# Recognizing a Strand-and-Helix Face: A Minibinder on a PqqD Family Protein

## The starting design and how it sits

The target was a PqqD family protein from Runella. The binder was a minibinder of 82 residues.

Target sequence: MDISPTQKFKLSSNQVSSSLDNETIILNHDAGVYYGLDEVGTLVWEQLQQNPATVEELTKVIVEEFDIDESTCENDIKALLKELMDEKLVEPVY

Starting binder sequence: RKRRRARIYRVVPIREGGEIVAEAYPADDDLDDEERRNLREFARFFTAFFRANPGVLLEPSSEEQIARMSEFYREFLARLRQ

Predicted structure:
């Protein structure tokens, strides 16, 4: 399923996290499960902590900070968001 | 700079012979070298954390748990990157 360019995503309320040295540790409250995010995933996470965002908005932030081709970055961010939704850490905003 | 994948790593505590070991996922054969490095780093961190804080797995999830883990993580990273 393709993610719409205008679909916004937000962090679930059922988690707590801490970011340090461009890495993030997350605890899912309901599941009692722990997670780690690498440097790129951390920047995505930090953007979502500020406000809901679309794949396009997240891609612009990432390509400015990392030397990544925009098309590849967009696909990586879509895959990350799908993983985060599967773990119930991120939700679409309607 | 080498491209990094944006990936989440799920961490599972496992008891082996009376010791706690943390394993990080996904752990399949399709991971590149950077992903494998991240997976090992998170597994090492959480193993160290759970061994130093064995009661944490018996407690309800809380913001206090993440605060303790965050302080431990800061010290862990400082030692690793000496």
């Amino acid at each position: 399923m393709d993610i719409s360019p205008t679909q916004k995503f937000k962090l679930s309320s059922n988690q707590v996290s801490s970011s340090l040295d461009n890495e993030t540790i997350i605890l899912n409250h309901d599941a009692g499960v722990y997670y780690g995010l690498d440097e790129v995933g951390t920047l995505v996470w930090e953007q979502l902590q500020q406000n809901p965002a679309t794949v396009e908005e997240l891609t612009k932030v990432i390509v400015e900070e990392f030397d990544i081709d925009e098309s590849t970055c967009e696909n990586d961010i879509k895959a990350l968001l799908k993983e985060l939704m599967d773990e119930k850490l991120v939700e679409p905003v309607y | 700079r080498k491209r990094r994948r944006a990936r989440i790593y799920r961490v599972v505590p496992i008891r082996e012979g009376g010791e706690i070991v943390a394993e990080a996922y996904p752990a399949d054969d399709d991971l590149d070298d950077e992903e494998r490095r991240n997976l090992r780093e998170f597994a090492r961190f959480f193993t160290a954390f759970f061994r130093a804080n064995p009661g944490v797995l018996l407690e309800p999830s809380s913001e206090e748990q993440i605060a303790r883990m965050s302080e431990f993580y800061r010290e862990f990273l400082a030692r690793l990157r000496q």

The poses and the rankings below were all computed from modelled interfaces; nothing was measured.

In the starting model, the binder's first strand ran beside a target strand, with backbone hydrogen bonds from Tyr9 to target Gly36 and from Val11 to target Tyr34. Its first helix laid Phe42, Phe45, Phe46 and Phe50 over target Ile25, Tyr34, Gly36 and Leu37. Its second helix set Ile66 and Met69 against target Val16, Ile25, Leu27 and Tyr34, while Ser70 and Tyr73 hydrogen-bonded to target Ser18 and Glu23. Charge framed this greasy center: binder Arg10 paired with target Glu87, and binder Arg81 with target Asp21.

Each round changed one or more residues of the parent sequence, the best design so far.

## The aromatic face of helix 1

The first round tested F46K. Phe46 sat mid-helix, its ring against target Ile25 and Tyr34. The mutation scored far below the parent sequence, which stayed in place. Lys46 had no reliably modelled position. A likely reason is that a charged side chain suits this apolar patch poorly.

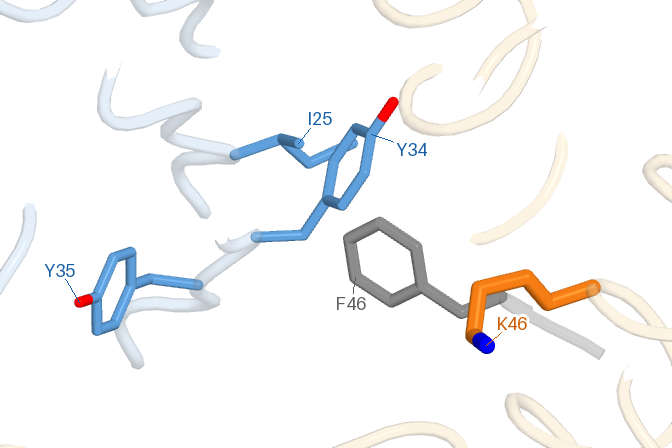
F46K, with the variant laid onto the earlier design's pose, beside target Ile25, Tyr34 and Tyr35; the old side chain is gray, the new one orange and the target blue. Throughout, dashed lines are the polar contacts of just the one model drawn; a bond that most other predictions lack is treated as absent in the text.

## The N-terminal arm

The next round combined R3Y/R10K/S62G. Arg3, in the arm before the first strand, only grazed target Asp76. Arg10 lay along target Val33 and Tyr35 and paired with Glu87, while Ser62, at the start of helix 2, made slight contact with target Val16, Leu27 and His29. Computed binding went up, and the triple mutant became the parent sequence. Tyr3 now nestled among target Val40, Ile62, Phe66 and Ile68 and hydrogen-bonded to Asp76; Lys10 kept the salt bridge, and Gly62 kept its light contacts. An aromatic residue with a polar group plausibly suits that mixed pocket, but the three mutations were not separated.

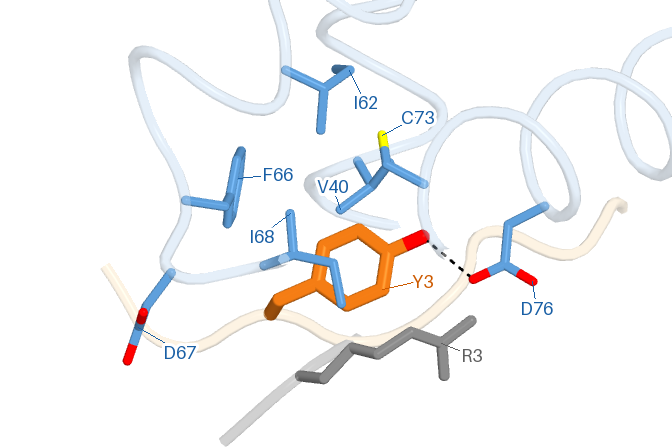
R3Y beside target Val40, Ile62, Phe66, Asp67, Ile68, Cys73 and Asp76.

R4L came next. Arg4, also in the arm, had only a glancing contact with target Val40. Computed binding was about unchanged, and the parent sequence was kept. Leu4 grazed target Asp38 as well as Val40, so little had been lost or gained at the interface.

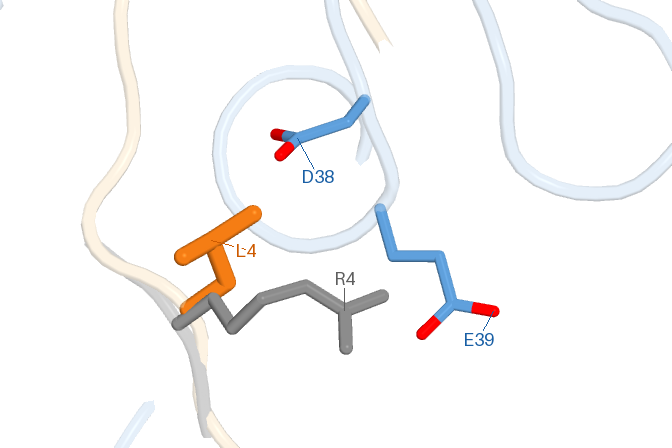
R4L near target Asp38 and Glu39.

## Helix 1 and the approach to helix 2

One round joined F42M/L57M/G62L. Phe42 covered target Glu23, Gly36 and Leu37; Leu57, in the loop before helix 2, rested on target Tyr34; Gly62 touched its neighbors lightly. The combination was a poorer predicted binder and was dropped. Met42 kept only Gly36, and Met57 moved to Gly32, while Leu62 settled firmly against Val16, Leu27 and His29. The added contact at position 62 did not make up for the rest, perhaps because Met lacks the flat ring of Phe, though the round could not assign blame.

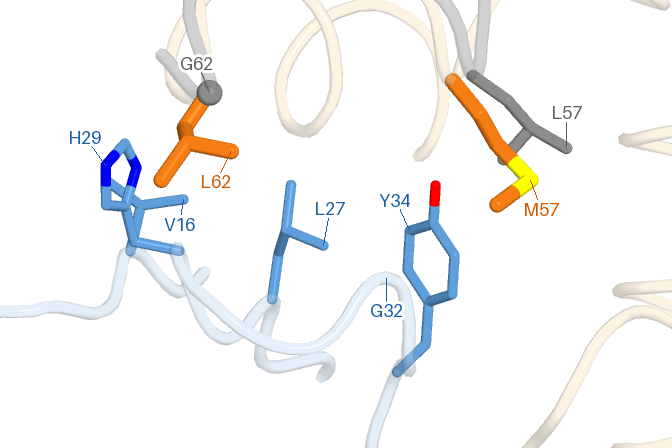
G62L and L57M beside target Val16, Leu27, His29, Gly32 and Tyr34.

F42M returned in F42M/E59A/L77D. Besides Phe42's contacts, the parent sequence had a backbone hydrogen bond from Glu59 to target His29, and Leu77, near the end of helix 2, brushed target Leu20, Asp21 and Glu23. Computed binding went down, so the parent sequence stood. Met42 again held only Gly36. Ala59 preserved the backbone bond, as expected for a side-chain change, but Asp77 came close to target Asp21, where like charges should repel. Either position 42 or position 77 could have contributed.

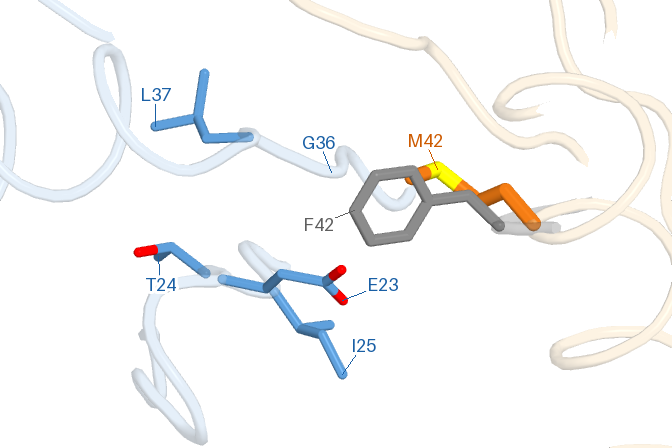
F42M beside target Glu23, Thr24, Ile25, Gly36 and Leu37.

## The arm and the first strand

K2R exchanged one positive side chain for another. Lys2 touched target Glu39 and Phe66 only lightly. The variant scored level with the parent sequence, which was not replaced. Arg2 made the same faint contacts, consistent with a conservative change at the margin.

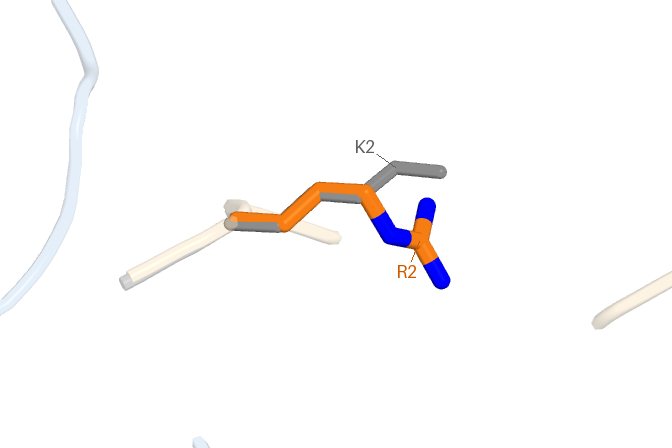
K2R in the binder's arm, with no target residue close enough to be drawn.

R7Y/S70I/R74F reached across both sides of the interface. Arg7, just before the first strand, paired with target Glu83; Ser70 hydrogen-bonded to target Ser18; Arg74 lay over target Leu20. The triple mutant was a far poorer predicted binder, and the parent sequence carried on. Tyr7 merely skimmed target Gly36, Leu37 and Asp38. Ile70 still lay against Ser18 but could not hydrogen-bond through its side chain, and Phe74 stayed on Leu20. That lost polar contact may have mattered, but the share of each mutation is unknown.

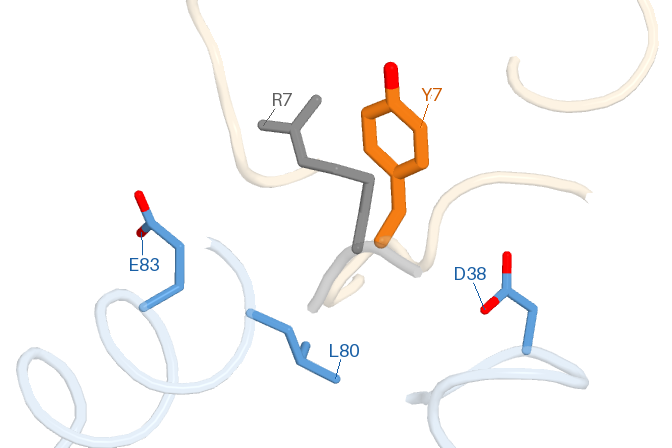
R7Y beside target Asp38, Leu80 and Glu83.

Then came A6L/K10F/N38K. Ala6 fitted against target Val40 and Leu80, Lys10 held its salt bridge to target Glu87, and the binder's Asn38, on helix 1, lay near the target's Asp38. Again computed binding fell far, and the mutations were discarded. Leu6 reached more of the target, adding Asp76 and Ile77, and Lys38 paired with target Glu23. Phe10 still met Tyr35 and Glu87 but had no charge with which to pair. Losing that salt bridge may have outweighed the new contacts, though the mutations were tested only together.

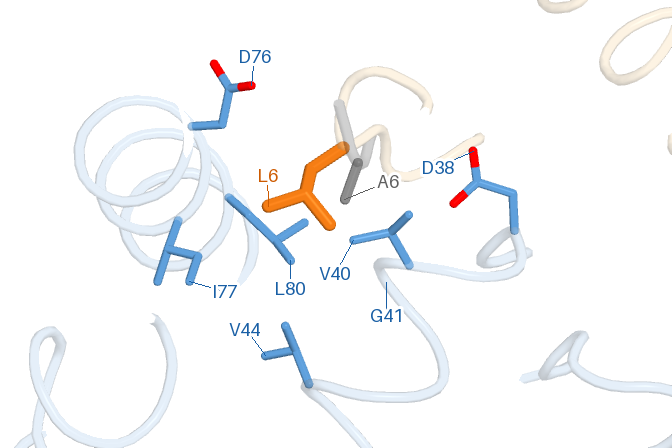
A6L beside target Asp38, Val40, Gly41, Val44, Asp76, Ile77 and Leu80.

## The apolar side of helix 2

L57F/I66V/M69F changed three apolar residues into other apolar residues. Leu57 lay on target Tyr34, Ile66 on Val16, Ser17 and Ile25, and Met69 on Ile25 and Tyr34. The variant scored below the parent sequence, which was retained. Phe69 spread over Ile25, Ile26, Leu27 and Tyr34, yet Phe57 only grazed Tyr34, and Val66 kept Val16 alone. The shorter Val probably filled its site less well, but the round does not isolate that effect.

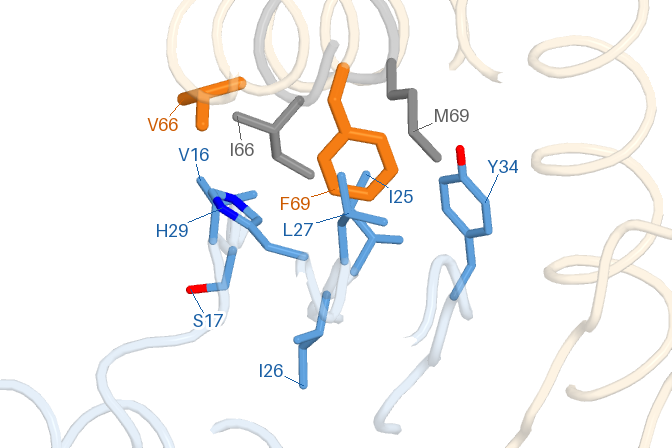
I66V and M69F beside target Val16, Ser17, Ile25, Ile26, Leu27, His29 and Tyr34.

## The chain end and the strand

R1N altered the first residue. Arg1 made backbone hydrogen bonds with target Glu65 and Asp67 and leaned on Phe66. Computed binding hardly moved, and the parent sequence remained. Asn1 kept Phe66 but lost the backbone bonds in the model. The contacts do not explain why this cost so little.

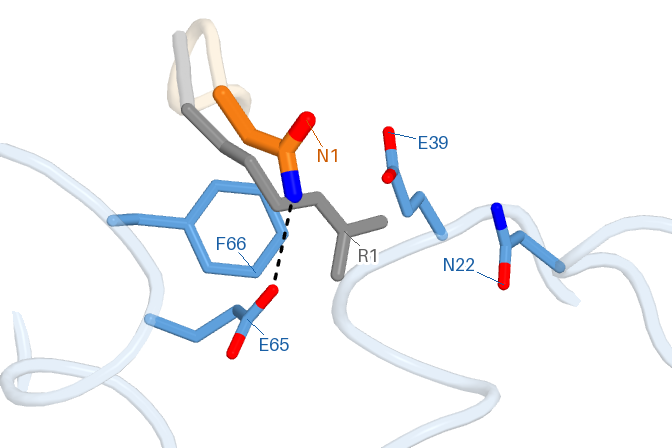
R1N beside target Asn22, Glu39, Glu65 and Phe66.

I8H/V11W/M69V followed. Ile8 lay among target Tyr35, Leu37, Glu83 and Leu84, with a backbone hydrogen bond to Glu83; Val11 paired by backbone with Tyr34; Met69 sat on Ile25 and Tyr34. Together the mutations made a poorer predicted binder and were set aside. His8 hydrogen-bonded to Glu83 but no longer met Leu37, Trp11 added its ring to Tyr34, and Val69 kept both of its partners. A more polar side chain at position 8 may suit its partly apolar surroundings less well, though the cause was not isolated.

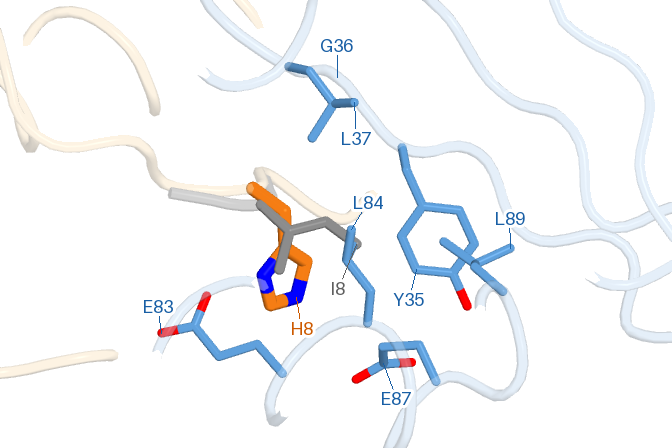
I8H beside target Tyr35, Gly36, Leu37, Glu83, Leu84, Glu87 and Leu89.

Y9F/F50L/Q65E also mixed strand and helices. Tyr9 joined target Gly36 through backbone hydrogen bonding and lay against it; Phe50 covered target Tyr34; Gln65 hydrogen-bonded to Tyr34 and rested on Leu27. This was a far poorer predicted binder, so nothing was carried forward. Phe9 kept the Gly36 contacts, and Glu65 kept its hydrogen bond but lost its packing. Leu50 had no lasting target contact, perhaps because it is smaller than Phe, but the large drop cannot be pinned on it.

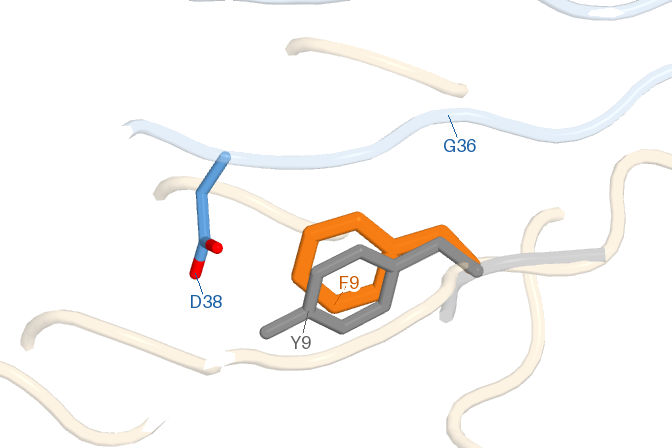
Y9F beside target Gly36 and Asp38.

## The far end of helix 2 and the middle of helix 1

L77R was tried alone. Leu77 had only light contact with target Leu20, Asp21 and Glu23. The mutation left computed binding about where it was, and the parent sequence stayed. Arg77 formed a salt bridge with Glu23, a sensible match of charge that brought no clear predicted gain.

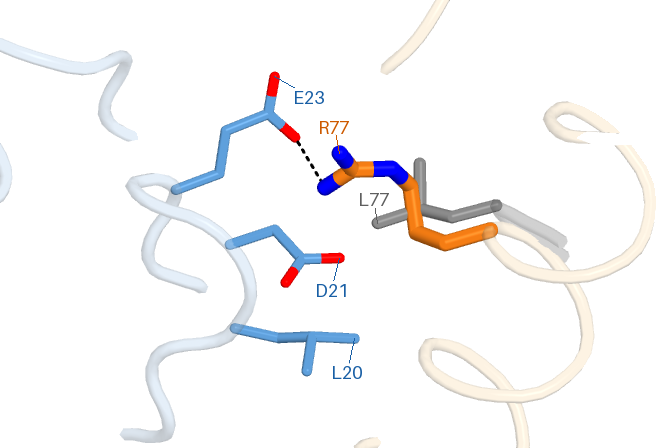
L77R beside target Leu20, Asp21 and Glu23.

F42A also stood alone, removing the ring that lay on target Glu23, Gly36 and Leu37. Computed binding went down, and Phe42 was kept. Ala42 had no steady contact with the target, and some neighboring contacts loosened too. With no other mutation present, the loss points to position 42 itself: Ala is probably too small to cover this surface.

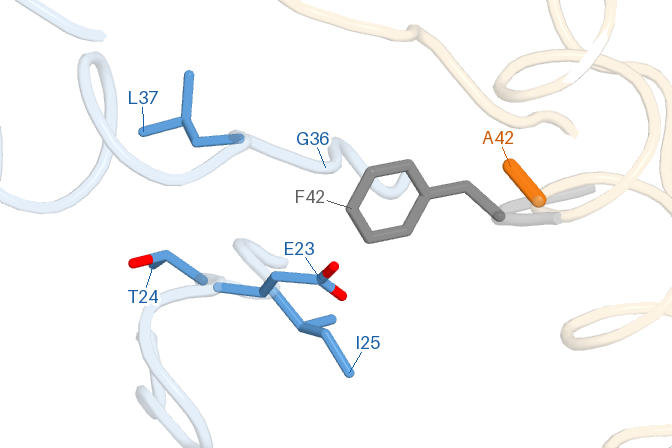
F42A beside target Glu23, Thr24, Ile25, Gly36 and Leu37.

F50M replaced the ring over target Tyr34 with a flexible apolar chain. It scored about the same as the parent sequence, which was not changed. Met50 still lay against Tyr34, so apolar contact of sufficient reach may be enough here.

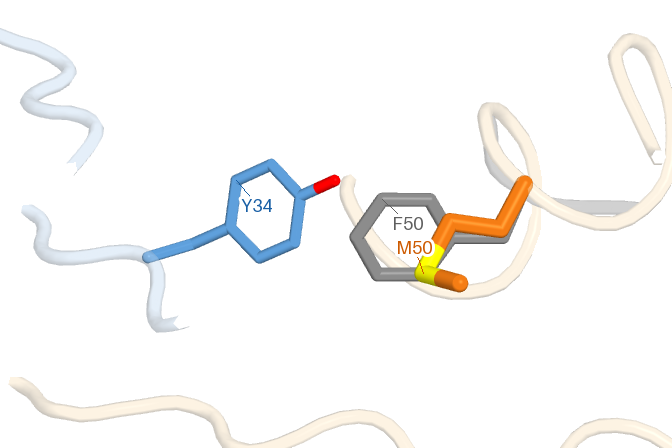
F50M beside target Tyr34.

## Return to the arm and the aromatic face

R1H revisited the chain end, where Arg1 had its backbone bonds to target Glu65 and Asp67 and its contact with Phe66. There was no clear change in computed binding, and Arg1 stayed. His1 kept Phe66 alone. Once more, the lost backbone bonds did not translate into a visible penalty, and the contacts do not say why.

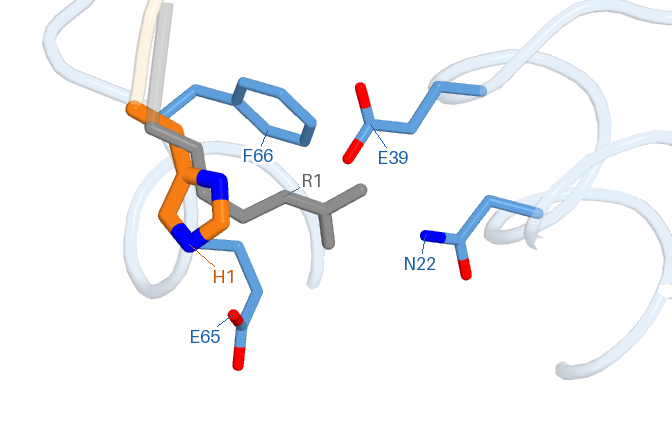
R1H beside target Asn22, Glu39, Glu65 and Phe66.

F46I tested an apolar replacement where Phe46 met target Ile25, Tyr34 and Tyr35. The variant was neither a better nor a poorer predicted binder, and the parent sequence held. Ile46 touched only Tyr34, while neighboring Phe42 shifted onto Tyr34 and Tyr35. Staying apolar probably helped the site tolerate a smaller side chain.

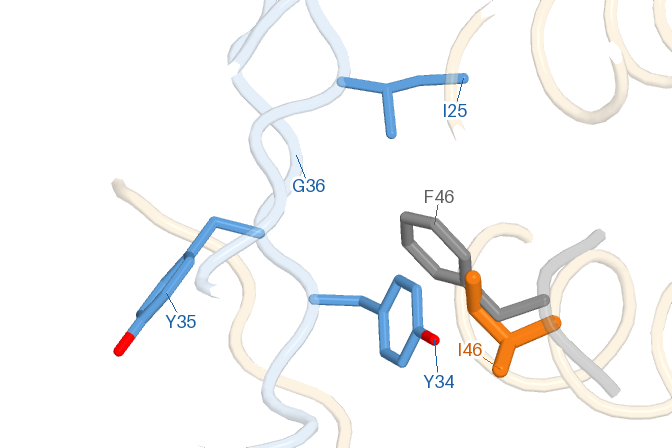
F46I beside target Ile25, Tyr34, Tyr35 and Gly36.

R7L removed the charge that paired with target Glu83. Computed binding went up, and R7L joined the parent sequence. Leu7 itself only brushed target Gly36, Leu37 and Asp38. Elsewhere, Tyr9 gained a hydrogen bond to Asp38, and Tyr25 and Pro26 came to rest on Glu83. These shifts may have offset the lost salt bridge, but the contacts explain the gain only in part.

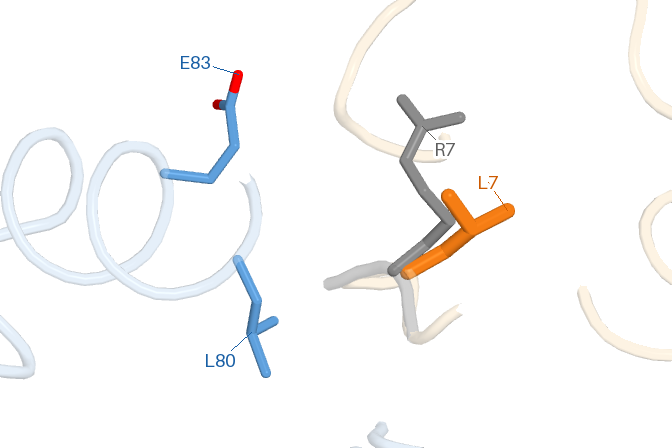
R7L beside target Leu80 and Glu83.

R1K was tested on this new parent sequence, in which Arg1 formed salt bridges with target Glu39 and Glu65 as well as its backbone bonds. Computed binding stayed about level, and Arg1 was retained. Lys1 kept the Glu39 salt bridge, the backbone bonds and Phe66, and lay against Glu65 without pairing with it. Keeping the positive charge plausibly preserved most of the site.

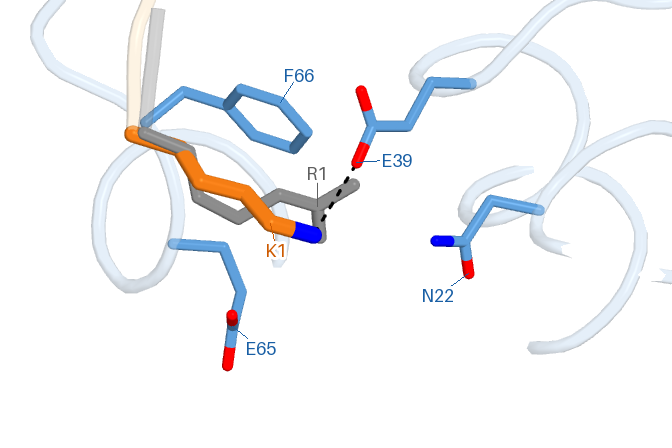
R1K beside target Asn22, Glu39, Glu65 and Phe66.

## The final design

The best design carried R3Y/R7L/R10K/S62G and was a far better predicted binder than the starting sequence.

Final binder sequence: RKYRRALIYKVVPIREGGEIVAEAYPADDDLDDEERRNLREFARFFTAFFRANPGVLLEPSGEEQIARMSEFYREFLARLRQ

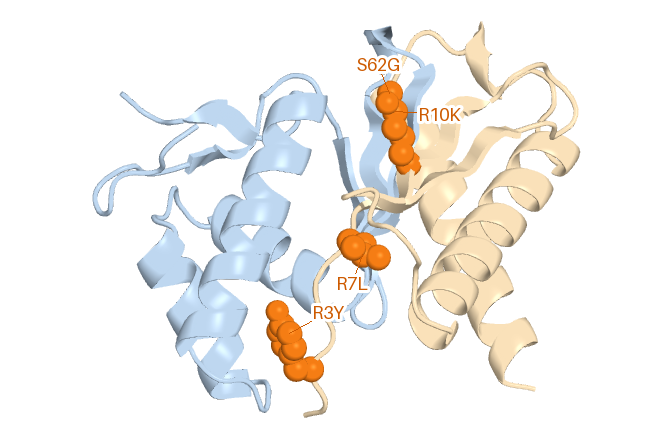
The whole final complex, with the target pale blue, the binder pale orange and the side chains that differ from the start shown as orange spheres.

## What this target wants from a binder

The predictions favor a broad apolar center. Position 42 is best served by a large aromatic: Ala alone lowered computed binding, and Met appeared only in weaker combinations. Position 46 needs an apolar side chain; Phe and Ile scored alike, whereas Lys was far worse. Position 50 accepts Phe or Met against target Tyr34, while Leu remains doubtful because it was tested only in company.

In the arm, Tyr3 is attractive for the pocket around target Val40, Phe66 and Asp76, although its benefit was never separated from R10K and S62G. Leu is favored over Arg at position 7, even at the cost of a salt bridge. Position 10 is a reasonable place for a positive charge facing target Glu87; Phe there came only within a much weaker combination. Positions 1, 2 and 4 are tolerant, as single changes there made little difference.

On helix 2, Ile66, Met69 and Ser70 are sensible to keep, but their replacements were never tested alone. Position 77 accepts Leu or Arg; Asp beside target Asp21 is a doubtful choice. Above all, the predictions advise against placing charge in the apolar center or shrinking the ring at position 42, and against counting contacts as proof of better binding.